User: What surface of the target does the binder cover? The target is a DUF4844 domain-containing protein from Flavobacterium, and the binder is a nanobody, numbered sequentially along its chain.

Target: MSKKEDLIIKLLELKSGCKFERNESLFYSGISDNALKMHLNKLLNNSIDDFIFKIKNGADKIEFQKLIEKGVNQFNSFNLDTEERERICLYYEEIMDIIKLESSDGILNKWMYGFDF

Starting nanobody: QVQLVESGGGLVQAGGSLRLSCAASGRTDGIRPMGWFRQAPGKEREFVAVVRWFDGSTDYAHSVKGRFTISRDNAKNTVYLQMNSLKPEDTAVYYCAVIVRGFDRPYELYWGQGTQVTVSS

A model of the two together, with the target as the first chain:
């Protein structure tokens, strides 16, 4: 079994999971609006598919980081509060953990907090 | 590394009040939600309340809503839990918790040592 297949299996497990649900261990209230929850889940799953594609075609650190940036920017058209934006960042950190990417090199923090320092 | 120090626990009669405090120290940049969990003997640790750093929004477990109020002092990196109308079922060890995130990690969750709250009938 290739190491690529193992990473893809883990990403598919994340894709199939129920996301944006209440999770008290993360201090996350969940999204009560089912239409919004389904929409955000679809956007995150599209992003997961992008990572799967890049794994199959061989990607480096910078290419994965560009996918993170593309992924979080999908959510800019929503009026999301801090809690939702934090949860989204945690999903991308979970993706990073799966694919063995140690850092977004500031992409998540910039998107989350708007740092221009 | 973050250190959390709880205080304010004790023995109180049913219907009484207590105020818990939790002070965060150490590496506190990037602190996000802070909150409280509790664990009664023989039971799993359960969520009580949370306050979020940037917008101050709060959330509560159903069992304490309307009786407990969480607040924070941003200048002191301290969160408070005002517990009113206490019931014997509120008896537990109360744990402070905080999420602190570094660049190279998915998230870091830190727990305090806990403070005992005992509500007598």
């Amino acid at each position: 079994m290739s190491k690529k297949e193992d990473l893809i299996i883990k990403l598919l497990e994340l894709k199939s999971g129920c996301k944006f649900e209440r999770n008290e261990s993360l201090f996350y209230s969940g999204i009560s609006d089912n239409a919004l929850k389904m929409h955000l889940n679809k956007l995150l799953n599209n992003s997961i598919d992008d990572f799967i594609f890049k794994i199959k075609n061989g990607a480096d650190k910078i290419e994965f980081q560009k996918l993170i940036e593309k992924g979080v920017n999908q959510f800019n058209s929503f009026n999301l509060d801090t809690e939702e934006r934090e949860r989204i960042c945690l999903y991308y950190e979970e993706i990073m953990d799966i694919i063995k990417l140690e850092s977004s090199d500031g992409i998540l923090n910039k998107w989350m907090y708007g740092f221009d320092f | 590394q973050v250190q959390l120090v709880e205080s304010g626990g004790g023995l109180v009669q049913a219907g009484g009040s207590l105020r818990l405090s939790c002070a965060a120290s150490g590496r506190t940049d990037g602190i996000r939600p802070m909150g409280w969990f509790r664990q009664a003997p023989g039971k799993e640790r359960e969520f009580v309340a949370v306050v979020r750093w940037f917008d101050g929004s709060t959330d509560y477990a159903h069992s304490v809503k309307g009786r407990f109020t969480i607040s924070r002092d941003n200048a002191k990196n301290t969160v408070y839990l005002q517990m009113n109308s206490l019931k014997p079922e509120d008896t537990a060890v109360y744990y402070c918790a905080v999420i602190v995130r570094g660049f190279d990690r998915p998230y870091e969750l830190y727990w305090g040592q806990g403070t005992q709250v005992t509500v007598s009938s």

Model: The surface in question spans helices and neighbouring loops, with both charged and nonpolar side chains. Every structure and binding effect here is computed, not measured. The starting nanobody is the current lead, and the model cannot place it reliably, so its contacts are unknown.

User: The first trial is R52Y/F54Q, both in CDR2. In the model, does it tighten or loosen the complex?

Model: It loosens the modelled complex. Trading a positive charge for a ring, and a ring for an amide, leaves the placement uncertain, so no contact explains the drop.

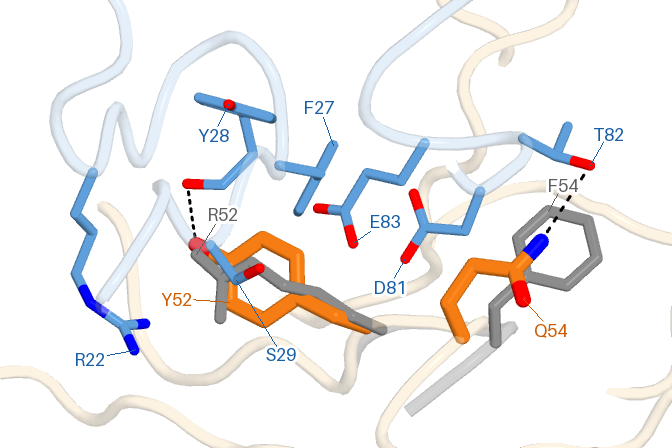
R52Y/F54Q near target Arg22, Phe27, Ser29 and Glu83, with old side chains gray, new ones orange and target residues blue. In every panel, a dashed line is a polar contact in that particular model; only those that persist from model to model count as bonds in the text.

User: Would I99T/P106R, in CDR3, hurt how the binder sticks?

Model: Yes, it's predicted to hurt. Both positions become more polar, but no dependable interface emerges to show why that matters.

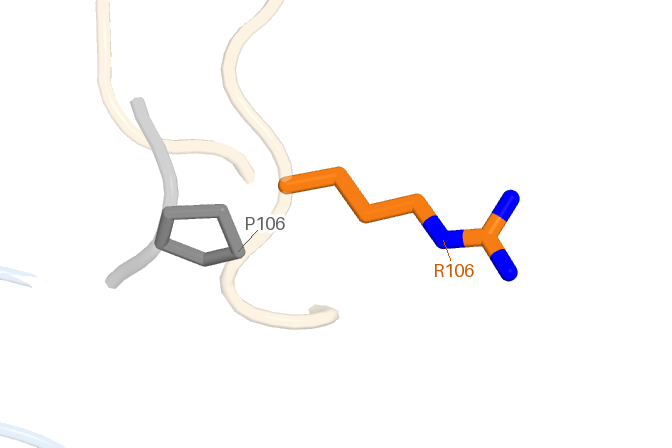
P106R, with no target residue near enough to draw.

User: Could P106R boost affinity alongside D29F in CDR1?

Model: No, the pair is predicted to reduce binding. It shifts the binder's charge in the positive direction and adds an aromatic ring, without settling the nanobody anywhere.

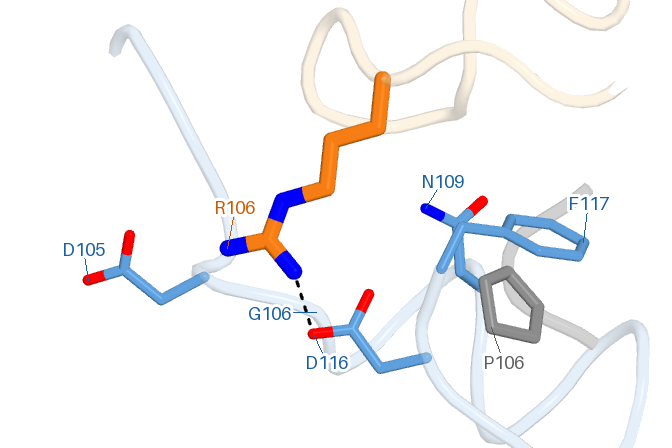
P106R with target Asp105, Asn109, Asp116 and Phe117.

User: Quick question: does D55K/D104L, in CDR2 and CDR3, make it bind better?

Model: No, it's predicted to bind worse. Removing these acidic side chains gives no reliable pose, and the cause is unclear.

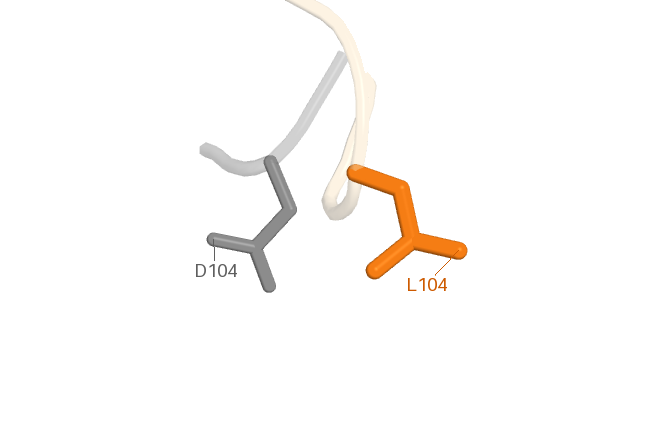
D104L, with no target residue within drawing range.

User: Before I put I99T/P106G on an order sheet, does it hurt binding?

Model: Yes, predicted binding suffers. Glycine in place of proline may make CDR3 floppier, though no trustworthy structure supports that guess.

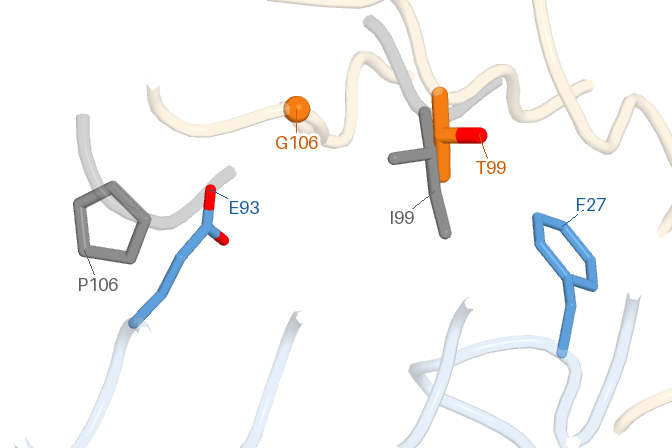
I99T/P106G with target Phe27 and Glu93.

User: Is it true that G35T/Y107V, in CDR1 and CDR3, would leave binding unaffected?

Model: No, computed binding drops. Both new side chains branch near the backbone, which can restrict its shape, but the docking is too uncertain to assign a cause.

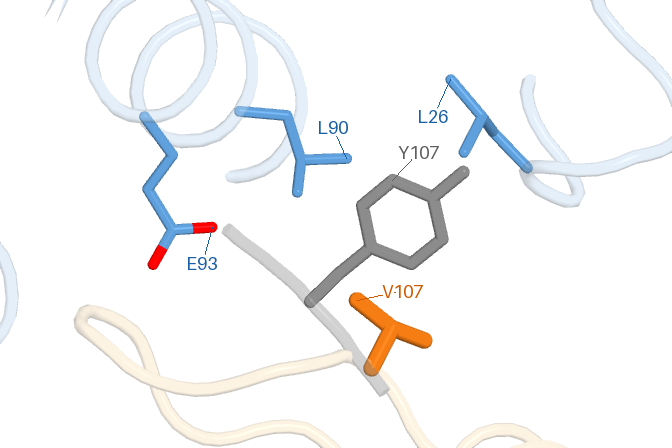
Y107V with target Leu26, Leu90 and Glu93.

User: Does P33G/D59L, in CDR1 and CDR2, tighten or loosen the modelled complex?

Model: It loosens it in the model. The binder gives up a rigid proline and a carboxylate, and still has no clear position on the target.

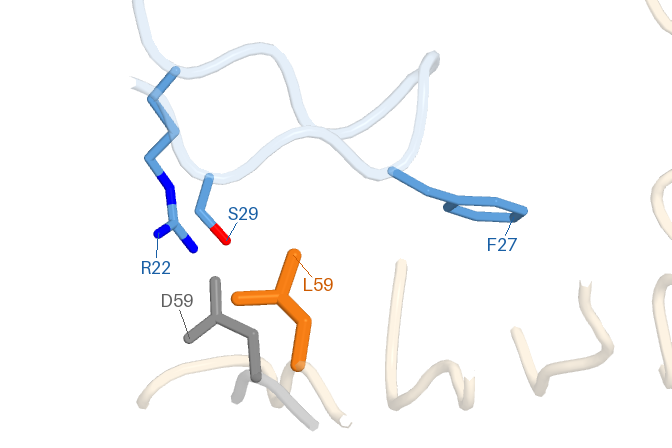
D59L with target Arg22, Phe27 and Ser29.

User: Would P33T/R52S, in the same loops, hurt?

Model: Yes, it's expected to. These small hydroxyl side chains produce no convincing interface to interpret. The starting nanobody remains the current lead.

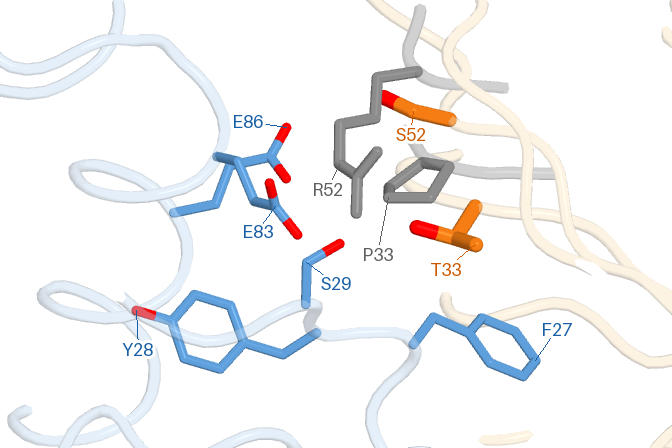
P33T/R52S with target Phe27, Ser29, Glu83 and Glu86.

User: Could P106I/Y107R, at neighbouring CDR3 positions with no known contacts, boost affinity?

Model: Yes, it's predicted to boost binding by a large margin, and it becomes the current lead with a well-defined pose. Binder Ile106 rests against target Glu86, Cys89, Leu90, Leu108 and Asn109, with backbone hydrogen bonds to Glu93 and Tyr113. Binder Arg107 forms a salt bridge with target Glu86, lies against Leu90 and hydrogen-bonds to the Leu26 backbone.

Isoleucine plausibly suits this largely nonpolar patch better than the arginine or glycine tried earlier, while Arg107 complements the acid beside it. The replacements arrive together, so neither gets sole credit.

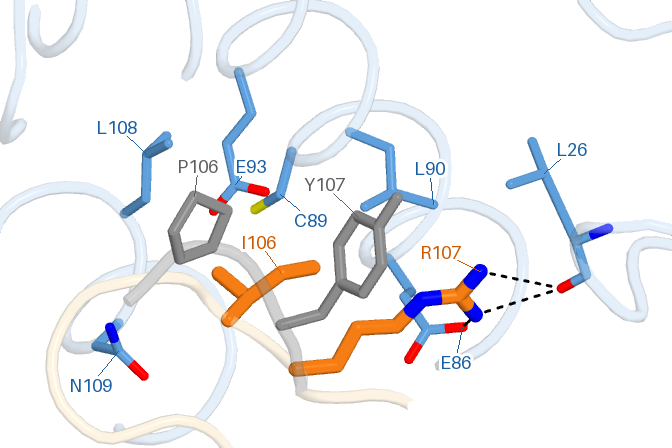
P106I/Y107R with target Leu26, Glu86, Cys89, Leu90, Glu93 and Leu108.

User: In CDR3, Gly102 only grazes target Asn109, while Arg107 has that salt bridge. Does G102L/R107G make it bind better?

Model: No, it's predicted to bind far worse, and the pose becomes unreliable. Glycine cannot reproduce arginine's side-chain interactions, though leucine at 102 could also crowd the loop.

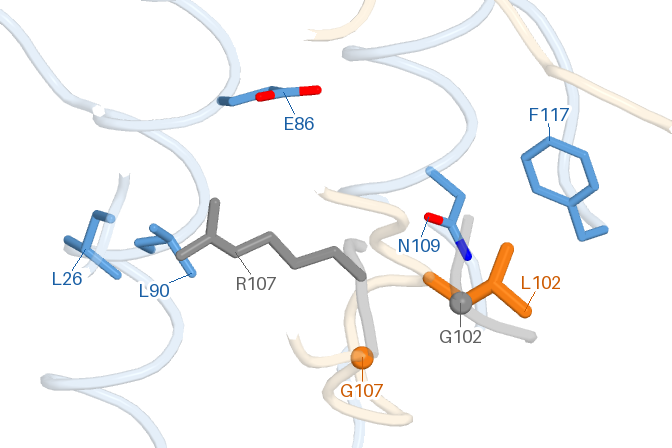
G102L/R107G with target Leu26, Glu86, Leu90 and Asn109.

User: G102L/I106R keeps Arg107 but replaces the isoleucine against target Cys89, Leu90 and Leu108. Before I order it, does it hurt?

Model: Yes, predicted binding suffers badly, with no secure placement. A charge probably fits that nonpolar patch poorly. However, this trial shares G102L with the previous one, so leucine could contribute to both losses.

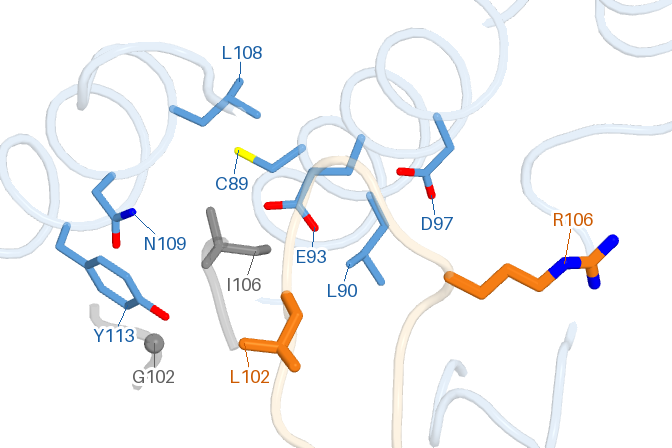
G102L/I106R with target Cys89, Leu90, Glu93, Leu108 and Asn109.

User: Binder Pro33 leans on target Phe27, and Gly102 brushes Asn109. Is it true that P33K/G102D would leave binding unaffected?

Model: No, predicted binding rises sharply, and both replacements join the current lead. Binder Lys33 keeps the contact with target Phe27, hydrogen-bonds to its backbone and forms salt bridges with Glu83 and Glu86. Binder Asp102 makes a backbone hydrogen bond to target Asn109.

Elsewhere, binder Arg32 gains a salt bridge with target Glu86 and contact with Tyr113, and binder Phe37 meets target Glu24. Binder Arg52 loses its hydrogen bond to the Phe27 backbone, and binder Asp104 loses those to target Ser103 and Asn109. Better charge matching is a plausible reason for the gain, but Lys33 is not tested alone.

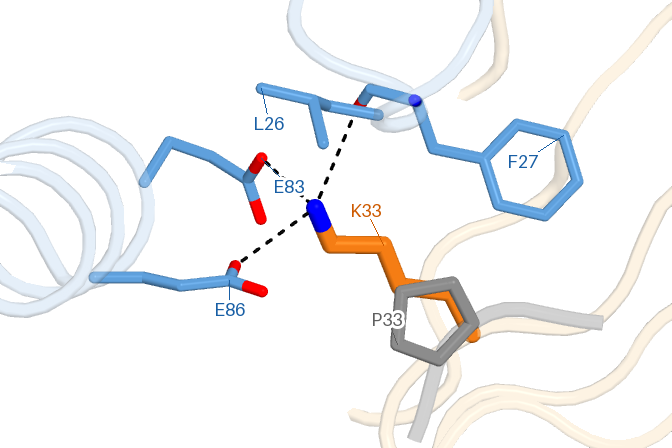
P33K with target Leu26, Phe27, Glu83 and Glu86.

User: Ile106 now also touches target Met112, and Arg107 still pairs with Glu86. Does I106N/R107N tighten or loosen the modelled complex?

Model: It loosens the modelled complex greatly, and the interface can no longer be placed. Short, neutral asparagine probably supplies neither the nonpolar surface of isoleucine nor the reach and charge of arginine.

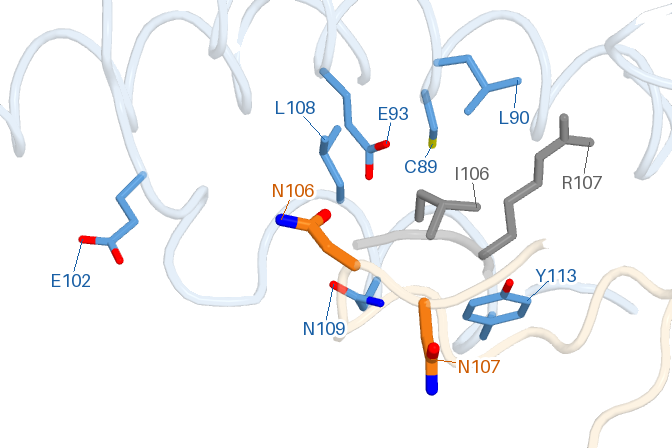
I106N/R107N with target Cys89, Leu90, Glu93, Leu108 and Tyr113.

User: Binder Asp59 has a salt bridge with target Arg22 and a hydrogen bond to Ser29, while Ile99 sits against Phe27. Would D59E/I99L hurt?

Model: Yes, it's predicted to hurt a great deal, leaving no dependable pose. Both replacements preserve the chemistry, so geometry is the likely issue: glutamate is longer, and leucine branches farther out. Either could be responsible.

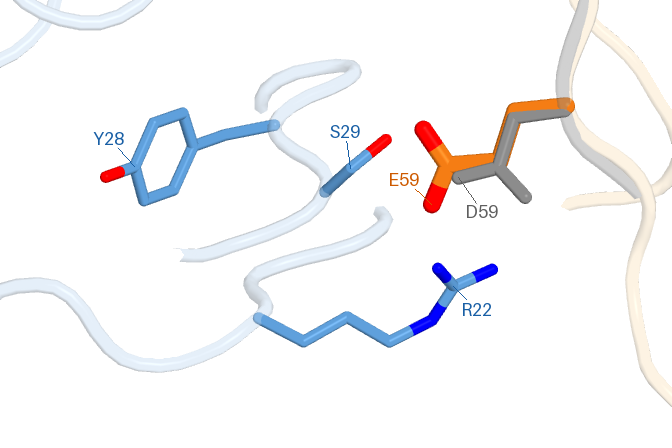
D59E with target Arg22, Tyr28 and Ser29.

User: Lys33 reaches target Glu83 and Glu86, and Ile106 covers the patch around Leu108. Could K33A/I106R boost affinity?

Model: No, it's expected to reduce binding steeply, and the placement turns uncertain. The pair removes a positive charge from an acidic site and puts one on a largely nonpolar site, and both moves may be costly.

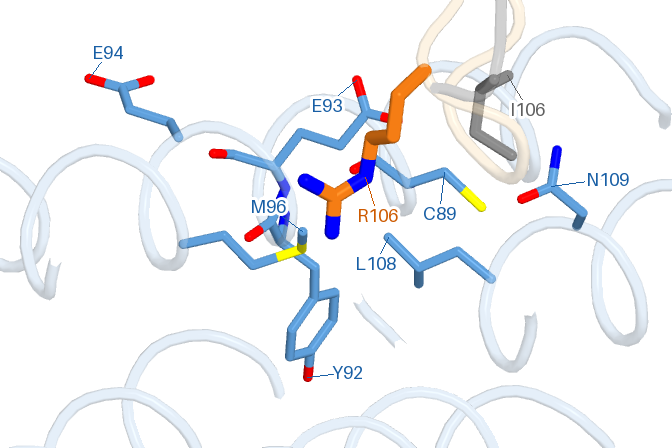
I106R with target Cys89, Glu93, Met96, Leu108 and Asn109.

User: Ile99 touches target Phe27, and Asp102 bonds through its backbone to Asn109. Does I99V/D102N make it bind better?

Model: Yes, predicted binding goes up, and this becomes the current lead. Val99 and Asn102 keep the same contacts, so those don't explain the gain. Valine retains isoleucine's branching near the backbone with less bulk, and asparagine removes a negative charge near an acid-rich surface. Either might help.

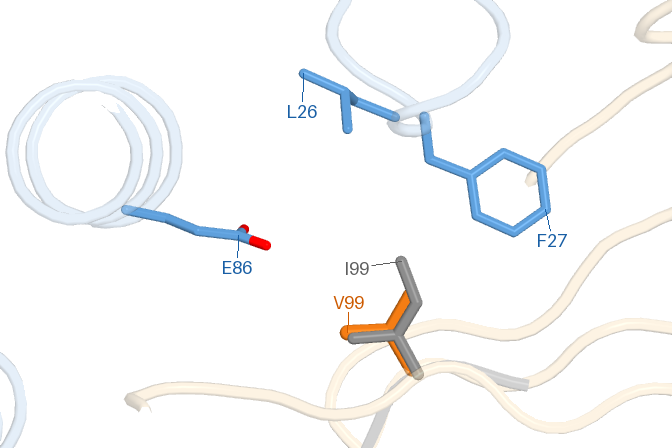
I99V with target Leu26, Phe27 and Glu86.

User: Val50 in CDR2 also touches target Phe27, and Ile106 lies against Cys89, Leu90 and Leu108. Before I order V50M/I106R, does it hurt?

Model: Yes, predicted binding suffers heavily, with no reliable pose. Methionine may crowd Phe27. Arginine at 106 accompanies a loss with every partner tried, which suggests a poor fit, although it is never tested alone.

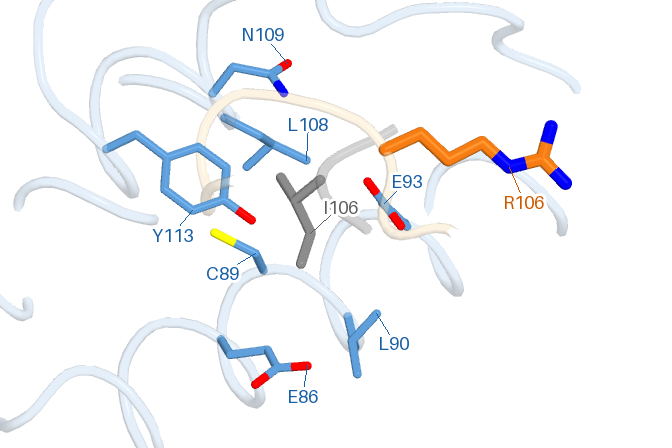
I106R with target Glu86, Cys89, Leu90, Glu93 and Leu108.

User: Binder Gly35 just skims target Phe27, while Arg107 engages Leu26, Glu86 and Leu90. Is it true that G35A/R107K would leave binding unaffected?

Model: No, computed binding drops sharply, and the interface is no longer defined. Lysine keeps the charge but lacks arginine's broad guanidinium group, so it may not engage Glu86 and the Leu26 backbone together. Alternatively, alanine's methyl group may crowd Phe27.

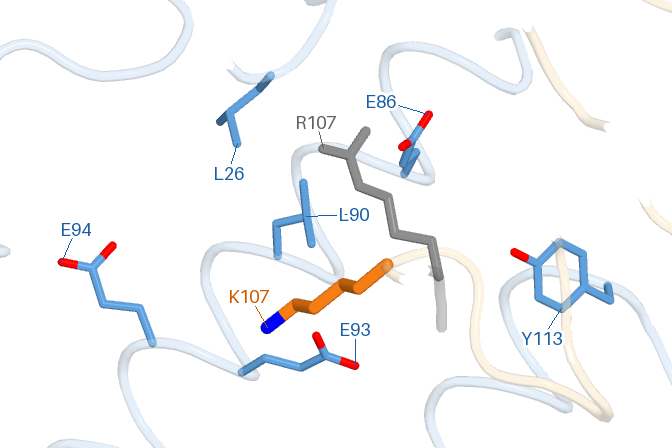
R107K with target Leu26, Glu86, Leu90 and Glu93.

User: Which design comes out best overall?

Model: The one carrying P33K/I99V/G102N/P106I/Y107R. It has a confidently modelled interface and is predicted to bind far better than the starting nanobody.

Its sequence is: QVQLVESGGGLVQAGGSLRLSCAASGRTDGIRKMGWFRQAPGKEREFVAVVRWFDGSTDYAHSVKGRFTISRDNAKNTVYLQMNSLKPEDTAVYYCAVVVRNFDRIRELYWGQGTQVTVSS

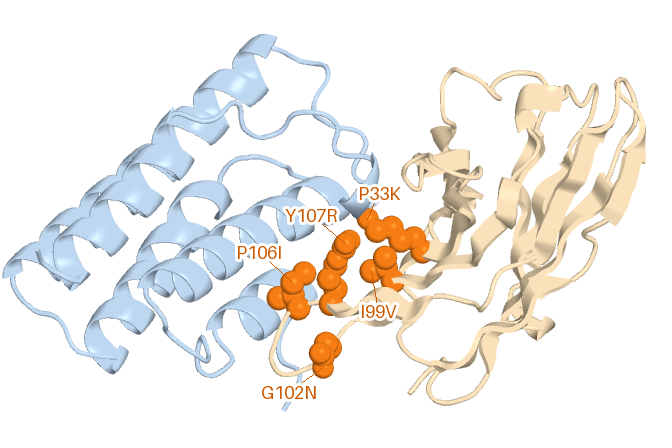
The whole final complex, with the target pale blue, the binder pale orange and side chains that differ from the start as orange spheres.

User: So what does this target want from a binder?

Model: The predictions favor a branched, nonpolar side chain at binder position 106, against target Cys89, Leu90 and Leu108, with its backbone bonded to Glu93 and Tyr113. Next to it, they favor Arg107, linking target Glu86 to the Leu26 backbone.

They also favor positive charges facing the target's acids. Binder Arg32 and Lys33 pair with Glu83 and Glu86, Arg52 with Glu83, and Arg105 with Asp97. The charges reverse at target Arg22, which meets binder Asp59.

Target Phe27 is surrounded by binder Phe37, Phe47, Val50, Ala97 and Val99, and the predictions favor keeping positions 35, 50 and 99 compact. Target Asn109 bonds with the CDR3 backbone, including at 102, where the best design has asparagine.

Since every trial pairs replacements, the cautions are inferences: avoid polar or charged side chains at 106, leucine at 102, loss of Lys33 or Arg107, and extra bulk around target Phe27. Even conservative replacements, such as glutamate at 59 or lysine at 107, appear in designs with large predicted losses.